The target is the RsbT co-antagonist protein RsbRD N-terminal domain-containing protein from Chlorobiaceae.

Target sequence: MSTTWDRVIRENRNEILRRWQEGVLDLFSEKIAPGSPIGAALADGMGMILDGFALGSERCSDGLERVARILAVHPIRPSRSMSMFMHLKTILLSVAPDGADSEACSSRIETLTLEAFDSFMAHREKIYQLKVEEALGRMHMLQRSVQS

Starting binder: SEAEEELFALVEEILEEKGHDPKPLLELIHALLLYVDRARERAAARGEPDDEDSEGALTARVGMRLIEEELKAKGASDEEIERVRKAYEKATQ

Folding the sequences together gives this model.
Amino acid sequence: MSTTWDRVIRENRNEILRRWQEGVLDLFSEKIAPGSPIGAALADGMGMILDGFALGSERCSDGLERVARILAVHPIRPSRSMSMFMHLKTILLSVAPDGADSEACSSRIETLTLEAFDSFMAHREKIYQLKVEEALGRMHMLQRSVQS
Amino acid sequence: SEAEEELFALVEEILEEKGHDPKPLLELIHALLLYVDRARERAAARGEPDDEDSEGALTARVGMRLIEEELKAKGASDEEIERVRKAYEKATQ
């Protein structure tokens, strides 16, 4: 009988989430406690992703969006942010029983990574647009003061 | 801090009155406050002035625009947004 990934996750949820949260918090330049507001928010979003891992769901997509937004606000390189899904893959393969479908896991991880990238970039593009608007407003102000 | 608690309470009140879950926006605000704080700490460590052109000040202003857009999308009035802006500016000083 083959083992579904949703069952593997459900049976090992606390260990997977703890290890995954630890890795995501390491992306930040300063140490962030797991119980801090940001640590808790990331854990909640990652839990939503795990709960719908194999099939996806609106809850899984919402979790991706919330995690991606938190990461995109900080100056974390896109490649480092997306590496969280390679870390999840490593964790999942480490807790899975022999004979688990590693190709299905890898395929799902690839899909999640691409979805997370789209969400992360949408948030990062918005932040950049706002920064550009701030810079243009500052340049306009300087030009007026020079010509006045 | 007291300024941060006032900000969170105000956002929660506004969104709950409009029938929205405040948790996602509160999470974003926590992330923004941390980022602003870190940007100011980095500049201070380098001896750079904390003025209107600093990375921290820019980040704080960009953060408020993000908060404002979500509040508008959730039905907050201009008056409610201005109250949040004042509380946010205190929290990021």
């Amino acid at each position: 009988m083959s083992t579904t990934w949703d069952r593997v996750i459900r049976e090992n949820r606390n260990e997977i989430l703890r290890r995954w949260q630890e890795g995501v918090l390491d992306l930040f330049s300063e140490k962030i406690a797991p119980g801090s507001p940001i640590g808790a928010a990331l854990a909640d979003g990652m839990g939503m992703i795990l709960d719908g891992f194999a099939l996806g769901s609106e809850r899984c997509s919402d979790g991706l969006e919330r995690v991606a937004r938190i990461l995109a606000v900080h100056p974390i390189r896109p490649s480092r942010s997306m590496s969280m899904f390679m870390h999840l893959k490593t964790i999942l393969l480490s807790v899975a029983p022999d004979g688990a479908d590693s190709e299905a896991c890898s395929s799902r991880i690839e899909t999640l990574t691409l979805e997370a990238f789209d969400s992360f970039m949408a948030h990062r593009e918005k932040i950049y647009q706002l920064k550009v608007e701030e810079a243009l407003g500052r340049m306009h102000m300087l030009q007026r003061s020079v010509q006045s | 801090s007291e300024a941060e608690e006032e900000l969170f309470a105000l956002v929660e009140e506004i969104l709950e009155e409009k029938g929205h879950d405040p948790k996602p926006l509160l999470e974003l605000i926590h992330a923004l406050l941390l980022y602003v704080d870190r940007a100011r700490e980095r500049a201070a460590a380098r001896g750079e002035p904390d003025d209107e052109d600093s990375e921290g000040a820019l980040t704080a202003r960009v953060g408020m625009r993000l908060i404002e857009e979500e509040l508008k999308a959730k039905g907050a009035s201009d008056e409610e947004i201005e109250r949040v802006r004042k509380a946010y500016e205190k929290a990021t000083q």

Every structure and every effect on binding described here is a computer prediction, not a measurement.

## Mutant 1: E27L+E70H

In the starting binder, our first parent, Glu27 rests against target Ala41 and forms a salt bridge with target Arg66, while Glu70 pairs with target Arg69. With both swapped, predicted binding is much weaker. The mutant cannot be placed reliably on the target, perhaps because neither leucine nor histidine offers those arginines a negative charge.

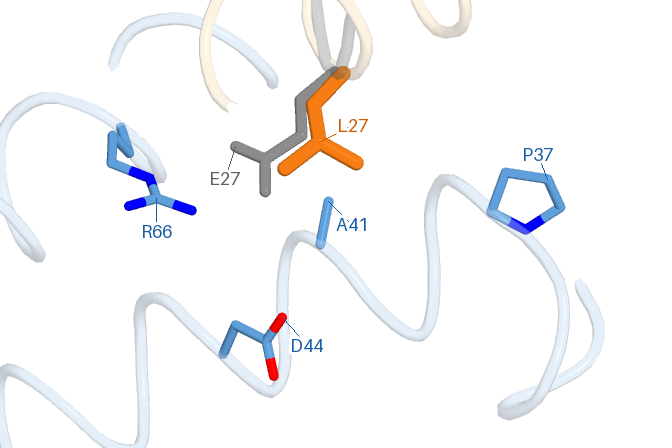
E27L overlaid on the parent's pose, with the old side chain gray, the new one orange, and target Pro37, Ala41, Asp44 and Arg66 blue. These views use one predicted model apiece and draw its polar contacts as dashes; the text counts only contacts that most of the models share.

## Mutant 2: E27N+R65K

Binder Glu27, the partner of target Arg66, becomes a shorter, neutral amide. Lysine replaces binder Arg65, which lies against target Leu130 and bridges to Glu133 and Glu134. This mutant comes out far behind in the prediction, with no dependable docking arrangement. Lost charge at position 27 could be responsible, as could lysine's more limited hydrogen bonding.

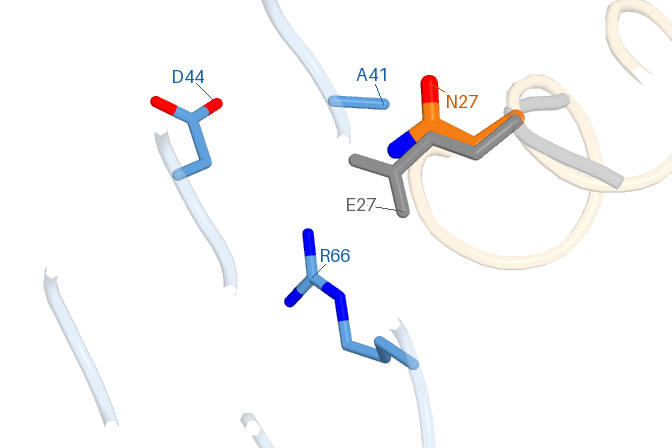
E27N on the parent's pose, beside target Ala41, Asp44 and Arg66.

## Mutant 3: E41I+E70H

Binder Glu41 sits near the like-charged target Glu30, and binder Glu70 pairs with target Arg69. Predicted binding weakens sharply, and the binder's position becomes uncertain. Removing a repulsion should help, so suspicion falls on the lost salt bridge, although E70H is never tested alone.

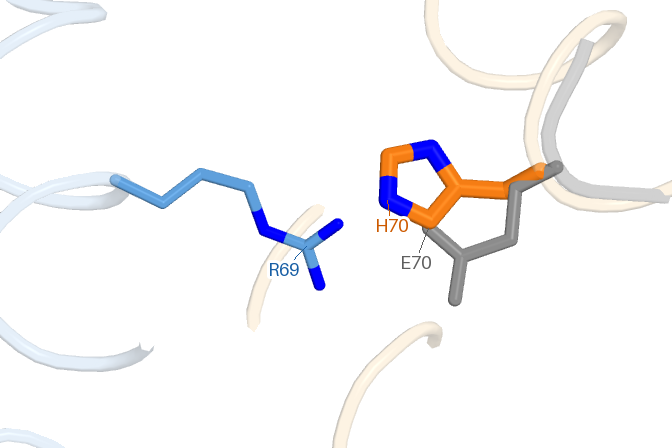
E70H on the parent's pose, next to target Arg69.

## Mutant 4: L28F+R61D

Leu28, on binder helix 2, leans on target Arg69. Arg61, on helix 3, forms a salt bridge with target Glu134, close to target Arg138. The prediction puts this mutant far behind. It docks differently: Phe28 meets target Pro78, Met82 and Phe117, while Asp61 only grazes target Tyr128. An acid facing Glu134 may disfavor the original arrangement, or the new ring may prefer another hydrophobic patch.

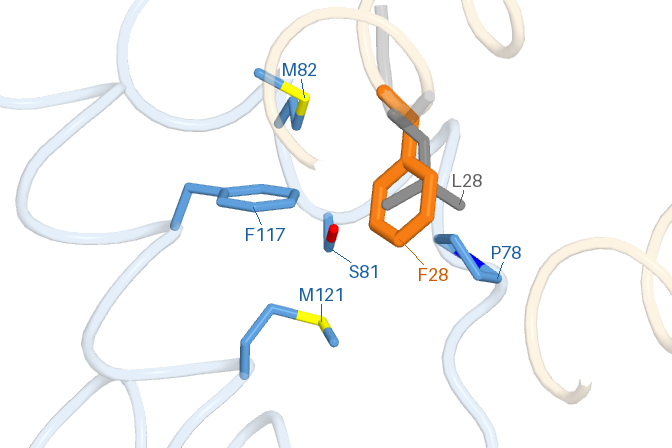
L28F with the parent overlaid on the new pose, among target Pro78, Met82 and Phe117.

## Mutant 5: E27Q+D53Q

Glutamine replaces both Glu27, which pairs with target Arg66, and the binder's loop residue Asp53, which pairs with target Arg138. Predicted binding is far weaker, and no trustworthy complex emerges. Glutamine keeps roughly the shape of glutamate, which suggests that charge matters, but the loop swap could equally contribute.

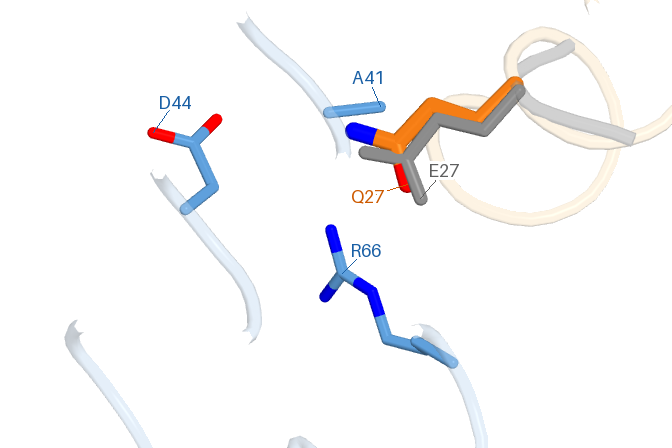
E27Q on the parent's pose, with target Ala41, Asp44 and Arg66.

## Mutant 6: E27F+L58D

An aromatic ring replaces binder Glu27 beside target Ala41 and Arg66, and an acid replaces binder Leu58, which touches target Glu134. The pair falls far behind in the prediction, without a settled placement. Asp58 may repel Glu134. Every mutant lacking Glu27 also fares badly, though each carries a second swap.

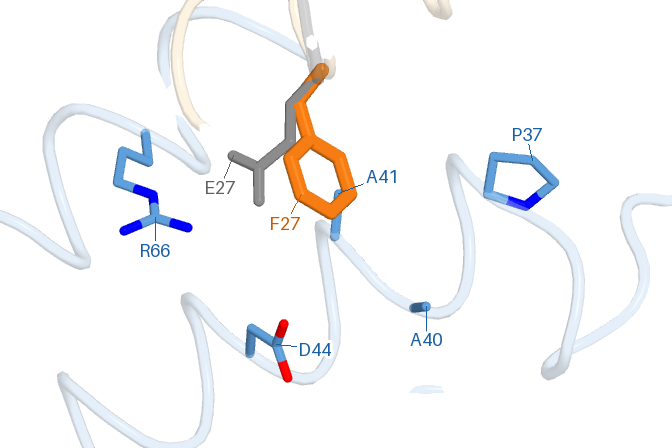
E27F on the parent's pose, near target Pro37, Ala41, Asp44 and Arg66.

## Mutant 7: L28H+L34F

Both leucines lie on binder helix 2, Leu28 against target Arg69 and Leu34 against target Ile32 and Ile38. Predicted binding is much stronger, and this mutant becomes the parent.

His28 keeps the packing against Arg69 and adds a hydrogen bond to it. Phe34 retains the isoleucines and also reaches target His74. Elsewhere, binder Arg42 gains a salt bridge to target Glu30, and binder Ala31 trades a backbone hydrogen bond to His74 for contact with target Ile70. Both swaps plausibly help by extending existing contacts, but their shares cannot be separated.

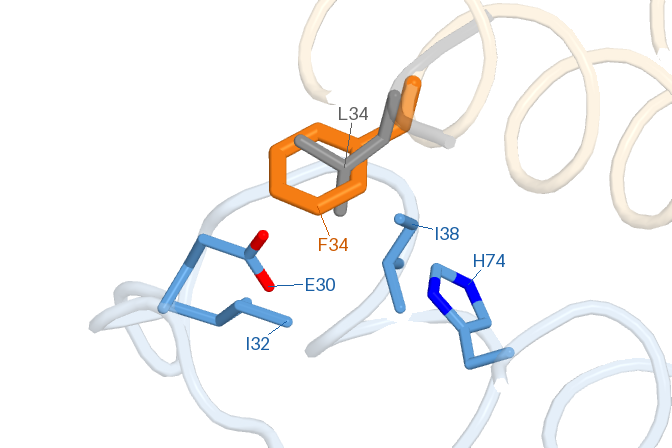
L34F among target Glu30, Ile32, Ile38 and His74.

## Mutant 8: P24A+V62G

Binder Pro24 touches target Arg66 and hydrogen-bonds through its backbone to target Arg69. Binder Val62 nestles against target Leu130 and Lys131. Trimming both leaves predicted binding much weaker and the docking unresolved. Glycine removes hydrophobic surface and tends to destabilize helices, a likely cost, though losing the proline ring may matter too.

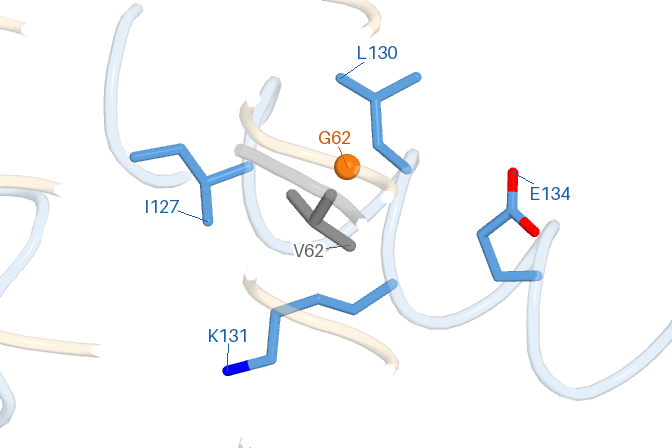
V62G facing target Ile127, Leu130, Lys131 and Glu134.

## Mutant 9: A31S+E41R

Binder Ala31 touches target Ile70, whereas Glu41 has no consistent target contact in this parent. The mutant comes out ahead in the prediction, and both swaps are carried forward.

Ser31 stays against Ile70 and hydrogen-bonds to its backbone and to target His74. A small hydroxyl seems well suited to satisfying these polar groups without crowding them. Arg41 finds no lasting partner, but it could contribute through longer-range attraction to target Glu30.

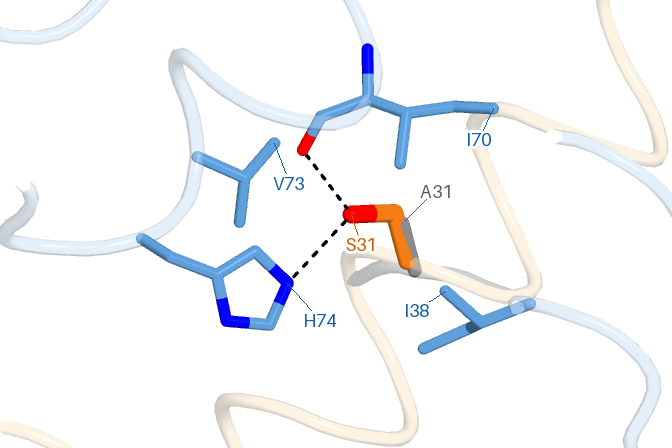
A31S surrounded by target Ile38, Ile70, Val73 and His74.

## Mutant 10: E2R+R38Q

Glu2, on binder helix 1, makes no regular contact with the target, while binder Arg38 lies along target Glu30 in a salt bridge. The result is far weaker predicted binding. Arg2 remains unengaged, and Gln38 still touches Glu30 but loses the charge pairing. Binder Ser31 also loses its bond to the backbone of target Ile70. The likeliest reading is that touching Glu30 is not enough without a positive charge.

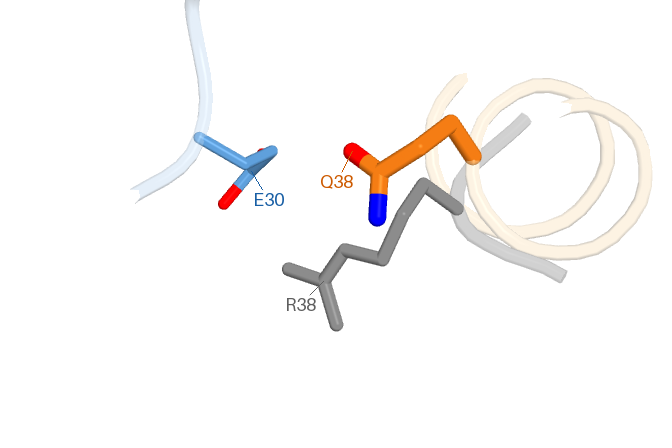
R38Q beside target Glu30.

## Mutant 11: F34Y+V62F

Binder Phe34 contacts target Ile32, Ile38 and His74, and binder Val62 contacts target Ile127, Leu130 and Lys131. Enlarging both puts the mutant far behind in the prediction.

Each new ring keeps those neighbors, and Tyr34 adds a hydrogen bond to target Glu30. However, the salt bridge from binder Glu55 to Lys131 disappears, as does the bond from binder Ser31 to the backbone of target Ile70. Bulk at position 62 may be shifting the helices.

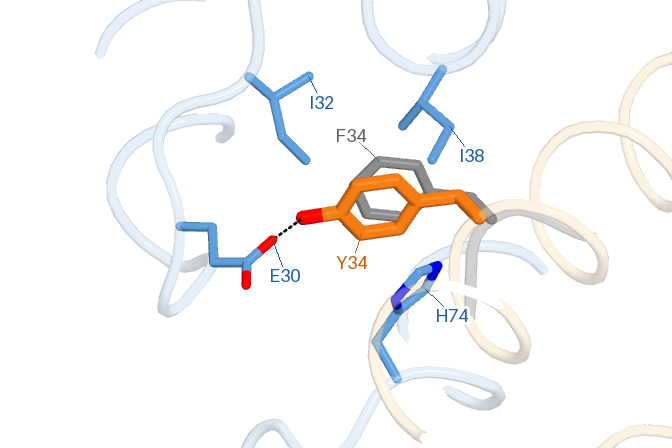
F34Y with target Glu30, Ile32, Ile38 and His74.

## Mutant 12: H28F+S31A

Binder His28 hydrogen-bonds to target Arg69, and binder Ser31 to target Ile70 and His74. With nonpolar replacements, predicted binding is weaker. Phe28 lies against target Arg69 and Val73, Ala31 touches target Ile38 and Ile70, and binder Leu32 loses contact with Val73. The new packing apparently fails to repay the lost hydrogen bonds.

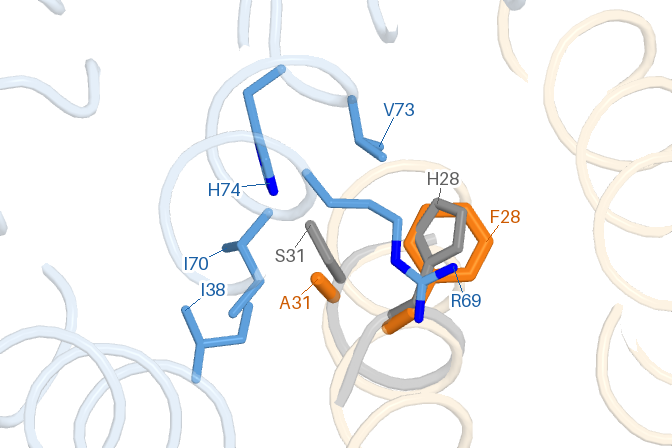
H28F+S31A near target Ile38, Arg69, Ile70, Val73 and His74.

## Mutant 13: R42K+E55L

Binder Arg42 and Glu55 form salt bridges with target Glu30 and Lys131, respectively. In the prediction, this mutant lands far behind the parent.

Lys42 makes no persistent contact, and Leu55 merely brushes Lys131. Binder Arg41 takes up a bridge to Glu30, but binder Arg65 lets go of target Leu130 and Glu134. Lysine may lack the reach needed at position 42, and leucine cannot supply the charge at 55.

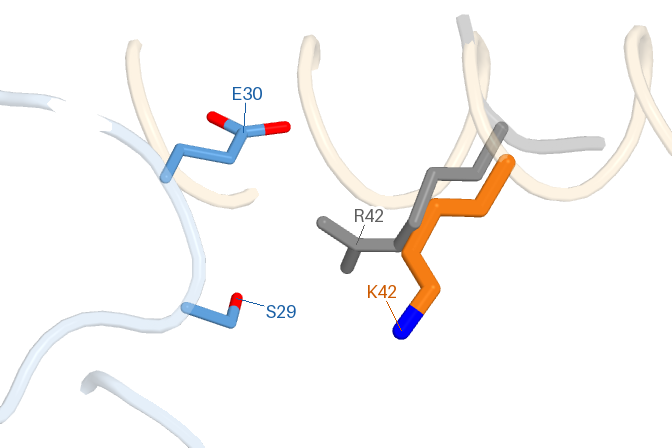
R42K near target Ser29 and Glu30.

## Mutant 14: E55R+V62L

Both binder residues meet target Lys131, Glu55 through a salt bridge and Val62 through packing. Predicted binding is much weaker, with no reliable bound structure. Arg55 probably repels the lysine, and leucine may fit poorly where valine sat.

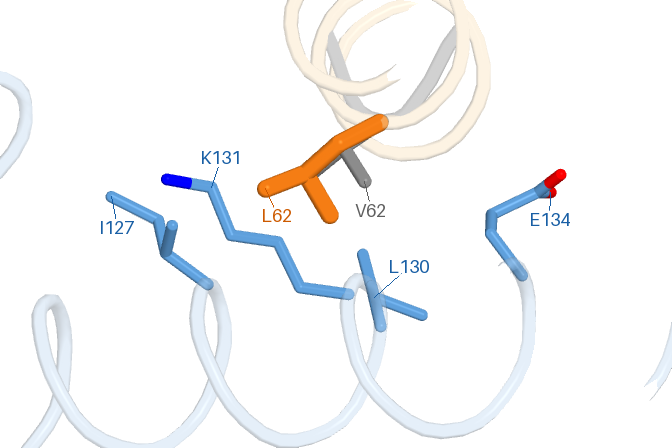
V62L on the parent's pose, facing target Ile127, Leu130, Lys131 and Glu134.

## Mutant 15: L32I+F34Y

Binder Leu32 touches target Val73, and binder Phe34 sits against target Ile32, Ile38 and His74. Predicted binding is essentially unchanged, so the parent stays.

Ile32 and Tyr34 preserve those contacts, and the tyrosine again hydrogen-bonds to target Glu30, with no evident net benefit. Since tyrosine is tolerated here, V62F becomes the likelier cause of the setback in mutant 11.

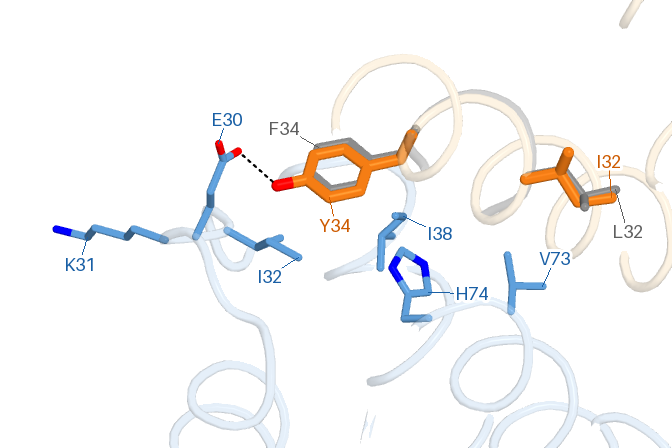
L32I+F34Y among target Glu30, Ile32, Ile38, Val73 and His74.

## What the predictions favor

The best design is mutant 9, which carries L28H+A31S+L34F+E41R and has much stronger predicted binding than the starting binder.

Final sequence: SEAEEELFALVEEILEEKGHDPKPLLEHIHSLLFYVDRARRRAAARGEPDDEDSEGALTARVGMRLIEEELKAKGASDEEIERVRKAYEKATQ

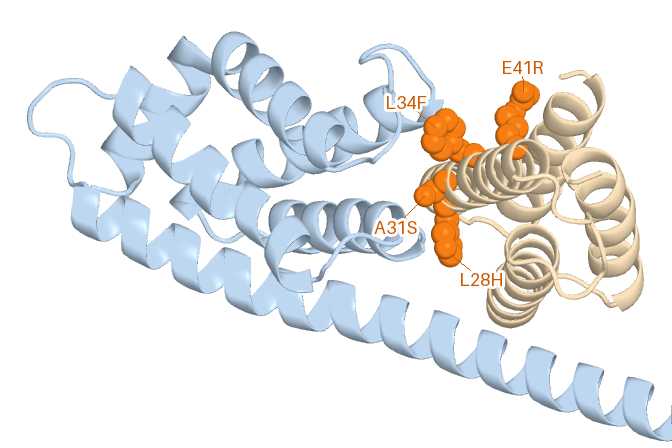
The final complex, with the target pale blue, the binder pale orange and the side chains that differ from the start as orange spheres.

Because the swaps come in pairs, preferences at single positions are inferences. On binder helix 2, the predictions favor side chains that both pack and hydrogen-bond: histidine at 28 for target Arg69, and serine at 31 for target Ile70 and His74. They also favor an aromatic ring at 34 over target Ile32, Ile38 and His74, and accept leucine or isoleucine at 32. On helix 3, compact Val62 suits the patch formed by target Ile127, Leu130 and Lys131.

Around this core, the predictions favor matched charges. Binder Glu27, Glu70, Asp53 and Glu55 face target Arg66, Arg69, Arg138 and Lys131, respectively. Binder Arg38 and Arg42 hold target Glu30, while binder Arg61 and Arg65 engage target Glu134. The changes to avoid are neutralizing or reversing these charges, assuming lysine can stand in for arginine, removing the polar groups at 28 and 31, and shrinking or enlarging Val62.